# Fitting a nanobody to a LexA family regulator

How can a binder cover greasy side chains while satisfying the polar groups right beside them? That was the problem at this largely helical site on a LexA family transcriptional regulator from Enterobacteriaceae, where leucine and methionine sit among glutamine, aspartate and arginine. All structures and outcomes here were computed, not measured.

Target sequence: MKLTDRQQQVLDLLIAFRQEHGFPPTVQELAEMLGCRSHNAAAEHLRALERKGVITRGRGVSRGISVNALNPEYDATELLRALVAGEEDARERAIAYLHDKGITV

Starting nanobody: QVQLQESGGGLVQAGGSLRLSCAVSGITLADIILYWYRQAPGKQRELVAIIASGYRQYYADSAKGRFTISRDNTKNTVYLQMDNLKPEDTAVYYCNAGESEDNYWGQGTQVTVSS

Folding the sequences together gives this model.
Amino acid sequence: MKLTDRQQQVLDLLIAFRQEHGFPPTVQELAEMLGCRSHNAAAEHLRALERKGVITRGRGVSRGISVNALNPEYDATELLRALVAGEEDARERAIAYLHDKGITV
Amino acid sequence: QVQLQESGGGLVQAGGSLRLSCAVSGITLADIILYWYRQAPGKQRELVAIIASGYRQYYADSAKGRFTISRDNTKNTVYLQMDNLKPEDTAVYYCNAGESEDNYWGQGTQVTVSS
Repeated sequence: MKLTDRQQQVLDLLIAFRQEHGFPPTVQELAEMLGCRSHNAAAEHLRALERKGVITRGRGVSRGISVNALNPEYDATELLRALVAGEEDARERAIAYLHDKGITV
Repeated sequence: QVQLQESGGGLVQAGGSLRLSCAVSGITLADIILYWYRQAPGKQRELVAIIASGYRQYYADSAKGRFTISRDNTKNTVYLQMDNLKPEDTAVYYCNAGESEDNYWGQGTQVTVSS
């Protein structure tokens, strides 16, 4: 699913902030940088990005925004979750992932 | 009614400098986030720099150390100072302004860097 221009711009800011500081912004900092009038406006941008699978938010963590494309373990962690959950195609996806990394099972 | 107009592009030799301007009308700069993007022929548009509300500045890796984004609120204008230009910087440069849910683009200004 493709991002809208606005969603891409919020994502670009998250990536740039992370690259500059080594950690993600808080939701309050994001709201301030975007010029949002409220914390809720920034949170709605984050919910939209999370629904599209481009970020993950840590529960109860003030700096818990993670950009999935910047997390080298994200795809492997999601595959492990899918396998544990018993999703029908999880084994085939895991085999494809390992094959792409040069690992034959 | 929000309009953005880029200017200051042109032809420059590698190692040279240019200063791009983005004149903004219809909205006050202090309340918005502004982006510079660029797009080379056959490539996807890529981020260059951000100046956030509250004057925080961020740069893409390709721009760090060479480009400086700034704003002049009295002129309602954002600038991109580009130093030590490389042929790889050749692109159309676009400014973008974000306000809540709204998204505004300029028409672009061509930057061409010859070797």

Numbering is sequential along each chain and follows no antibody scheme. Each step was made from and compared with the reference, the best design so far.

## Step 1: Ile33 to Leu, Glu99 to Arg

With Leu33 in CDR1 and Arg99 in CDR3, the nanobody underperformed in silico and was set aside. Ile33 had rested against target Leu13 and Leu34, which leucine only grazed. Position 99 stayed peripheral, although binder Ser100 gained a backbone hydrogen bond to target Leu34. Looser packing may have outweighed that gain.

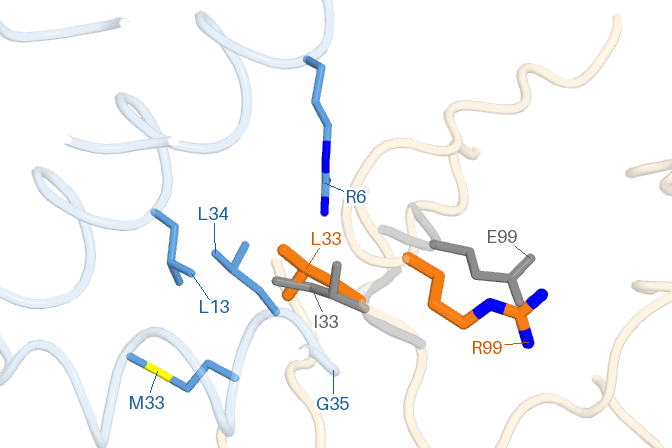
Ile33 to Leu and Glu99 to Arg near target Arg6, Leu13 and Leu34, with old side chains gray, new ones orange and target residues blue. Dashes in these pictures mark polar contacts in a single prediction; a bond that most other predictions lack is treated as absent in the text.

## Step 2: Ala52 to Leu, Asp102 to Arg

The modelled interface deteriorated with Leu52 in CDR2 and Arg102 in CDR3, and neither was kept. Leucine met target Met33 as alanine had, while arginine lost aspartate's light contact with target Arg6. Elsewhere, contacts shifted, and binder Asn103 traded its hydrogen bond to target Gln9 for packing. Either change could have been responsible.

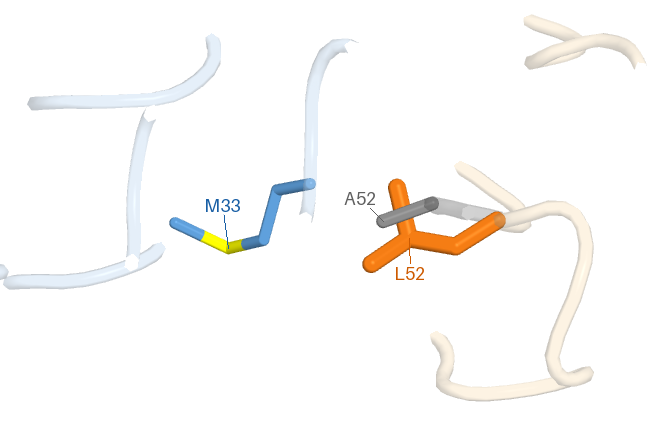
Ala52 to Leu beside target Met33.

## Step 3: Ile50 to Met

Methionine at CDR2 position 50 was expected to make a much weaker binder and was dropped. Ile50 had packed against target Leu13, but the variant could not be placed reliably. A longer, more flexible chain may fit this helical surface poorly.

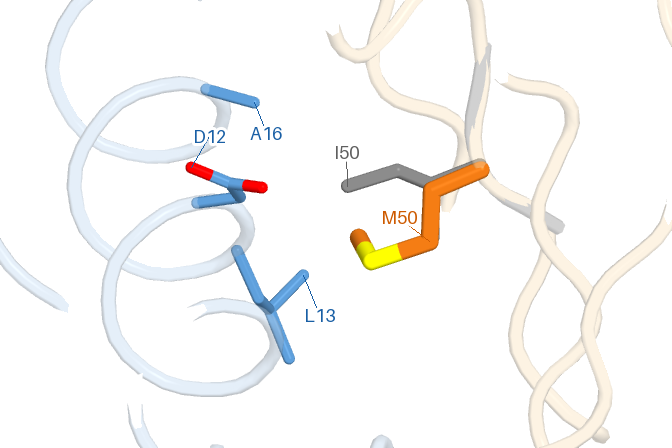
Ile50 to Met, overlaid on the reference pose, near target Asp12, Leu13 and Ala16.

## Step 4: Ser100 to Tyr, Glu101 to Tyr

These two CDR3 tyrosines underperformed in silico, so the reference stood. Ser100's backbone had hydrogen-bonded to target Arg6, whereas Tyr100 bonded to target His45 and lay against Cys36. Binder position 101, previously without a steady partner, gained a hydrogen bond to target Glu44. These contacts did not clearly explain the decline.

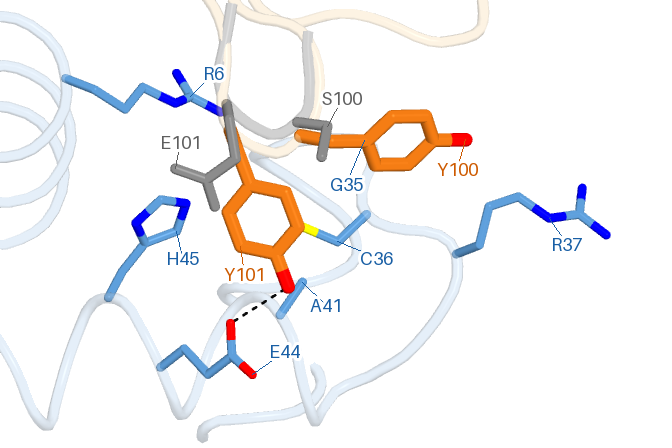
Ser100 to Tyr and Glu101 to Tyr near target Arg6, Cys36, Glu44 and His45.

## Step 5: Tyr35 to Glu

The modelled interface deteriorated sharply with glutamate at CDR1 position 35, which was discarded. Tyrosine had covered target Gln9 and hydrogen-bonded to its backbone. Glutamate gave no dependable binding arrangement, perhaps because burying a charge there was costly.

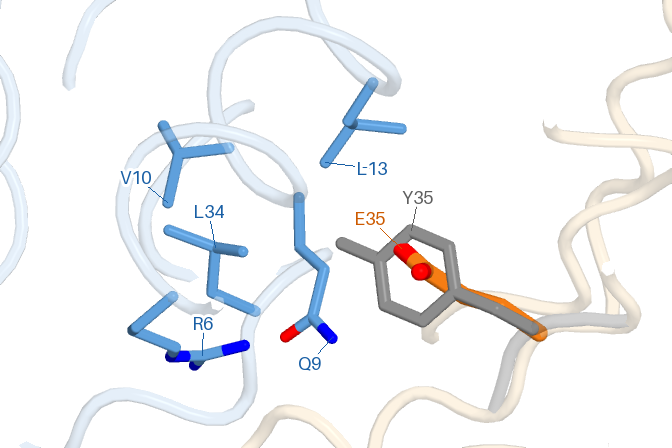
Tyr35 to Glu, overlaid on the reference pose, near target Gln9, Leu13 and Leu34.

## Step 6: Asp31 to Pro, Asn96 to Val

Pro31 in CDR1 and Val96 in CDR3 together underperformed heavily in silico and went no further. Asp31 had brushed target Gly35 and Arg37, and Asn96 had hydrogen-bonded to target Gln9. The variant's placement was uncertain. Proline restricts the backbone and valine lacks a polar side chain, so either could have hurt.

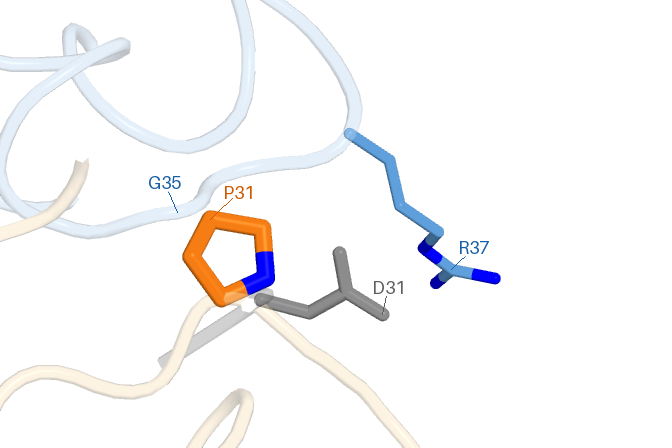
Asp31 to Pro near target Gly35 and Arg37.

## Step 7: Ile50 to Phe

A far weaker binder was expected with Phe50, so isoleucine stayed. No convincing complex emerged to preserve the packing against target Leu13. Together with methionine, this suggested that shape mattered here as well as hydrophobicity.

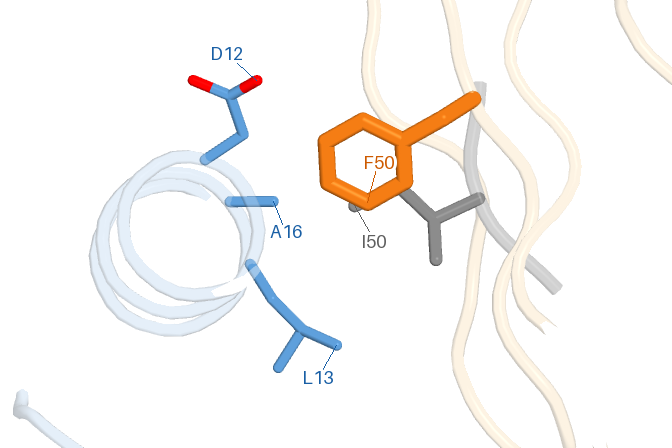
Ile50 to Phe near target Asp12, Leu13 and Ala16.

## Step 8: Gly98 to Asn

Asparagine at CDR3 position 98 roughly matched the reference in silico and was not adopted. Glycine had skimmed target Arg6 and Leu34, while asparagine hydrogen-bonded to target Arg6 and Gln9 and leaned on Arg6. Binder Ile33 lost its packing against target Leu13, possibly offsetting those gains.

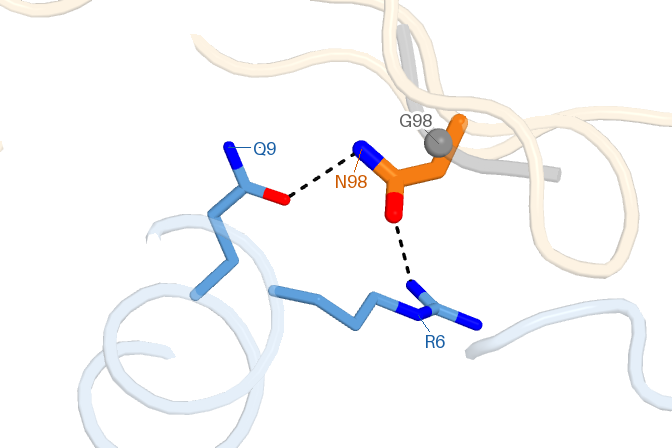
Gly98 to Asn beside target Arg6 and Gln9.

## Step 9: Ser53 to Phe, Glu101 to Lys

With Phe53 in CDR2 and Lys101 in CDR3, the modelled interface deteriorated greatly, and both were dropped. Ser53 had shared a backbone hydrogen bond with target Met33, while Glu101 had no steady partner. The variant found no reliable position. The ring's bulk or the charge reversal might explain this.

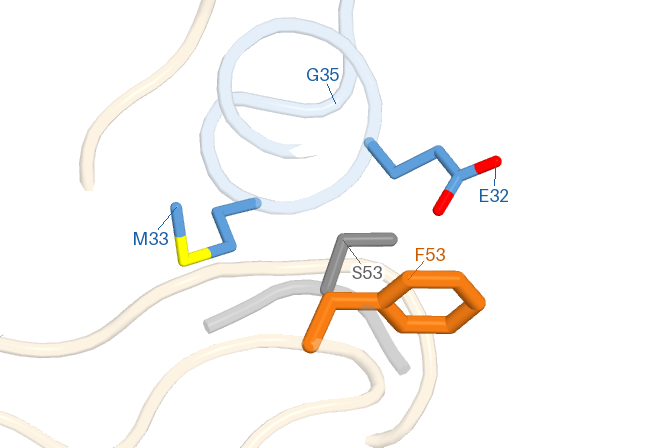
Ser53 to Phe near target Glu32, Met33 and Gly35.

## Step 10: Tyr35 to Leu

The Leu35 design outperformed in silico and became the reference. Leucine still packed against target Gln9, without tyrosine's hydrogen bond. Binder Asn103 gained packing against target Asp5 but lost its bond to Gln9, and binder Tyr37 lost its Gln9 packing. A smaller nonpolar side chain may simply have fitted better against this helix.

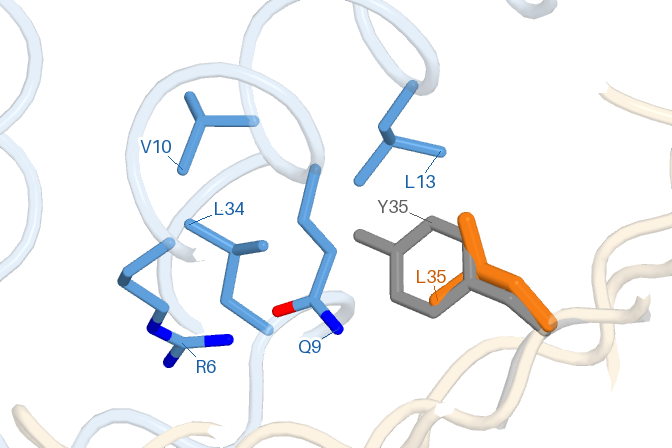
Tyr35 to Leu near target Gln9, Leu13 and Leu34.

## Step 11: Ile33 to Val

Trimming Ile33 to valine was expected to weaken binding, and isoleucine was retained. Valine kept the packing against target Leu34 but not Leu13. As with leucine in step 1, a similar side chain apparently could not reproduce isoleucine's fit.

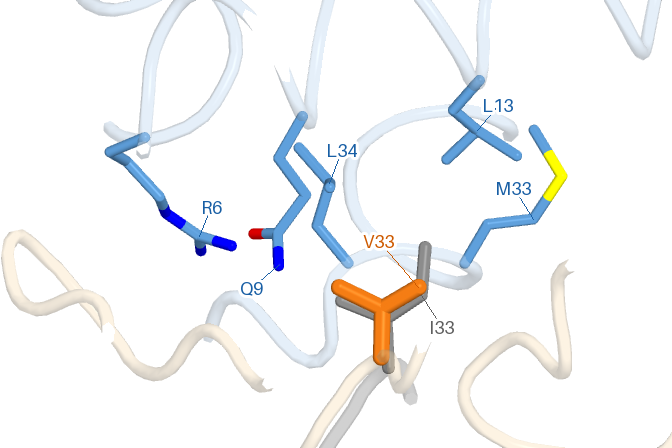
Ile33 to Val near target Leu13, Met33 and Leu34.

## Step 12: Gly98 to Asp

Aspartate at position 98 underperformed by a wide margin in silico and was rejected. Glycine had lightly touched target Arg6, Gln9 and Leu34. Despite the prospect of pairing with Arg6, aspartate yielded no trustworthy complex, perhaps because the loop needed glycine's small size or flexibility.

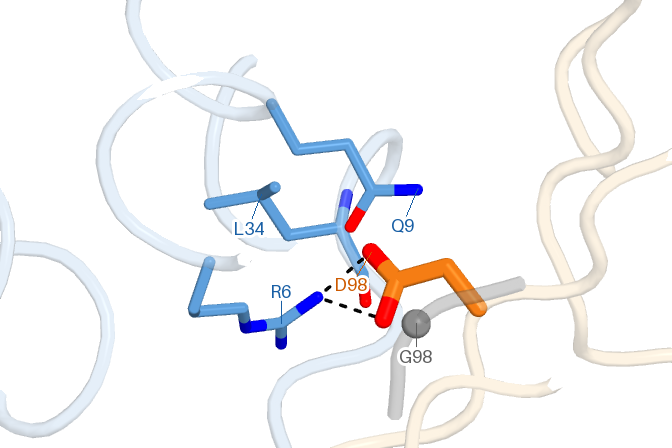
Gly98 to Asp near target Arg6, Gln9 and Leu34.

## Step 13: Ser100 to Ile

The modelled interface deteriorated severely with Ile100, leaving the reference unchanged. Serine had made backbone hydrogen bonds to target Arg6 and His45, whereas the variant's contacts could not be established. Isoleucine branches close to the backbone, which may have disfavored the loop's shape.

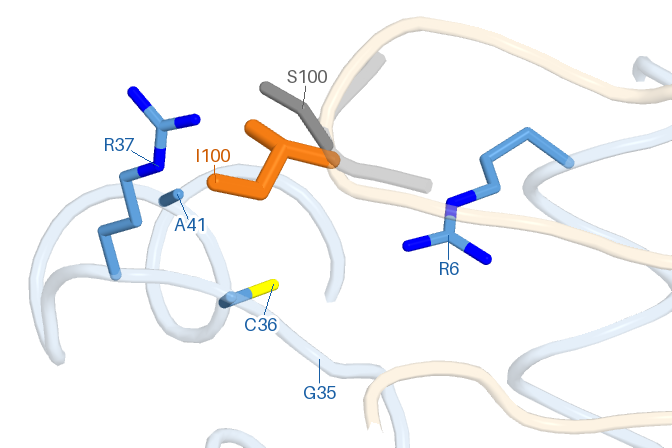
Ser100 to Ile near target Arg6, Gly35, Cys36 and Arg37.

## Step 14: Leu35 to His

His35 was expected to give a much weaker binder, so leucine remained. Leucine had sat against target Gln9, but histidine left the binding geometry unresolved. Like glutamate, it was probably too polar for a spot that accepted leucine and tyrosine.

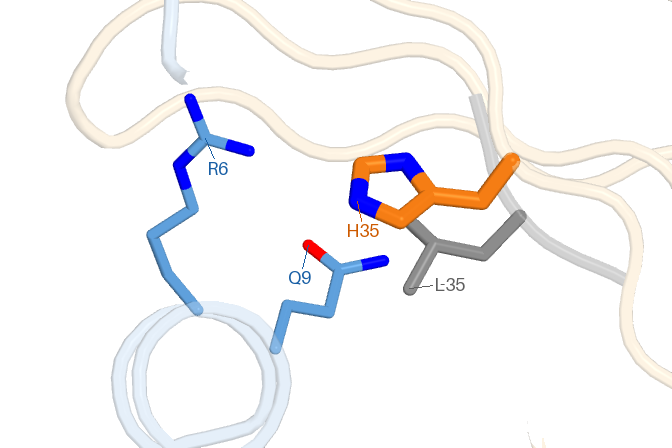
Leu35 to His beside target Arg6 and Gln9.

## Step 15: Ser53 to Val

The modelled interface improved with Val53, which joined Leu35 in the reference. Valine preserved serine's backbone hydrogen bond and packing with target Met33, and extended the packing to target Glu32 and Gly35. Binder framework residue Leu47 also settled against target Asp12. Valine's methyl groups plausibly covered the end of this helix more fully.

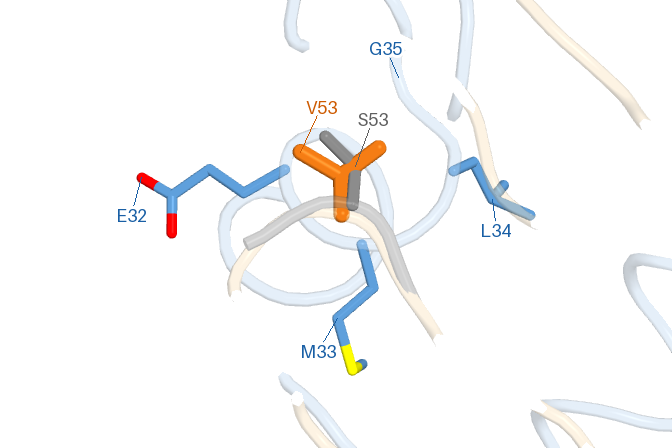
Ser53 to Val near target Glu32, Met33 and Gly35.

## Step 16: Glu99 to Lys, Ser100 to Tyr

Lys99 with Tyr100 outperformed in silico, and both were carried forward. Tyrosine kept serine's backbone hydrogen bonds to target Arg6 and Gly35 and added packing against the target loop at Cys36 and Arg37. Lysine, like glutamate, only grazed the target, and binder Val53 lost its packing against Gly35.

The added loop coverage was a plausible benefit, but neither change was tested alone. Tyr100 had also appeared in step 4's predicted decline, with a different partner and reference.

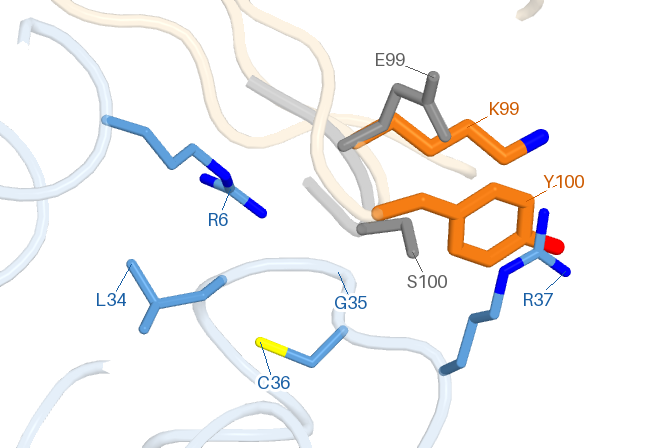
Glu99 to Lys and Ser100 to Tyr near target Arg6, Gly35, Cys36 and Arg37.

## Step 17: Gly98 to Asn

On this reference, Asn98 underperformed drastically in silico and was discarded. Glycine had lightly contacted target Arg6, Gln9 and Leu34, while the variant could not be positioned with confidence. The same change had been neutral in step 8, so the intervening changes may have left less room for it.

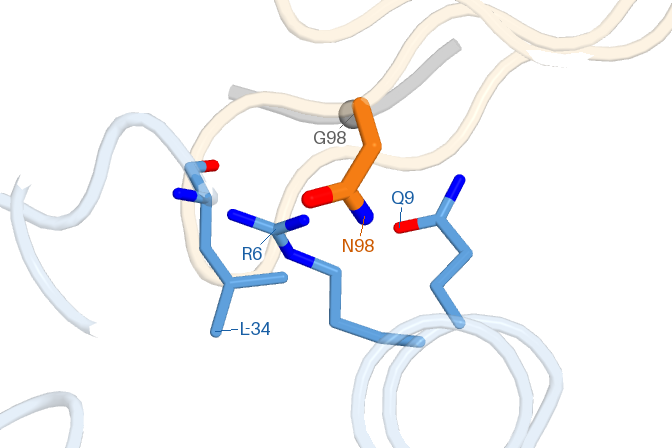
Gly98 to Asn, overlaid on the reference pose, near target Arg6, Gln9 and Leu34.

## The resulting design

The best design came from step 16 and combined Tyr35 to Leu, Ser53 to Val, Glu99 to Lys and Ser100 to Tyr. It far outperformed the starting nanobody in silico, with a confidently predicted interface.

Final sequence: QVQLQESGGGLVQAGGSLRLSCAVSGITLADIILLWYRQAPGKQRELVAIIAVGYRQYYADSAKGRFTISRDNTKNTVYLQMDNLKPEDTAVYYCNAGKYEDNYWGQGTQVTVSS

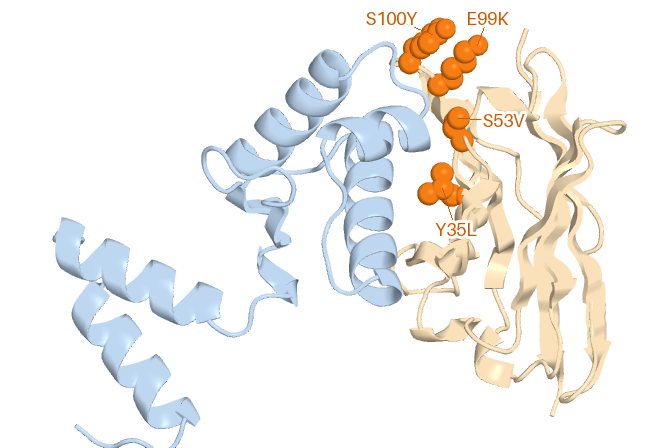
The whole final complex, with the target pale blue, the binder pale orange and side chains that differ from the start as orange spheres.

## What this target wants

The predictions favored closely fitted nonpolar side chains on the binder: Ile33 against target Leu34, Leu35 against Gln9, Ile50 against Leu13, and Ala52 and Val53 against Met33. In CDR3, they favored Tyr100 alongside Lys99, with tyrosine covering the target loop while its backbone bonded to Arg6 and Gly35.

Retained binder residues supplied other contacts. Tyr58 spanned target Leu13, Phe17 and Met33 and hydrogen-bonded to His21, while Tyr37, Asn96 and Trp105 bonded to target Asp12, Gln9 and Asp5, respectively. None of these four was tested in isolation.

The predictions argued against glutamate or histidine at binder position 35, methionine or phenylalanine at 50, valine at 33 and isoleucine at 100. Glycine was the safest choice at 98, where even added hydrogen bonds brought no predicted gain.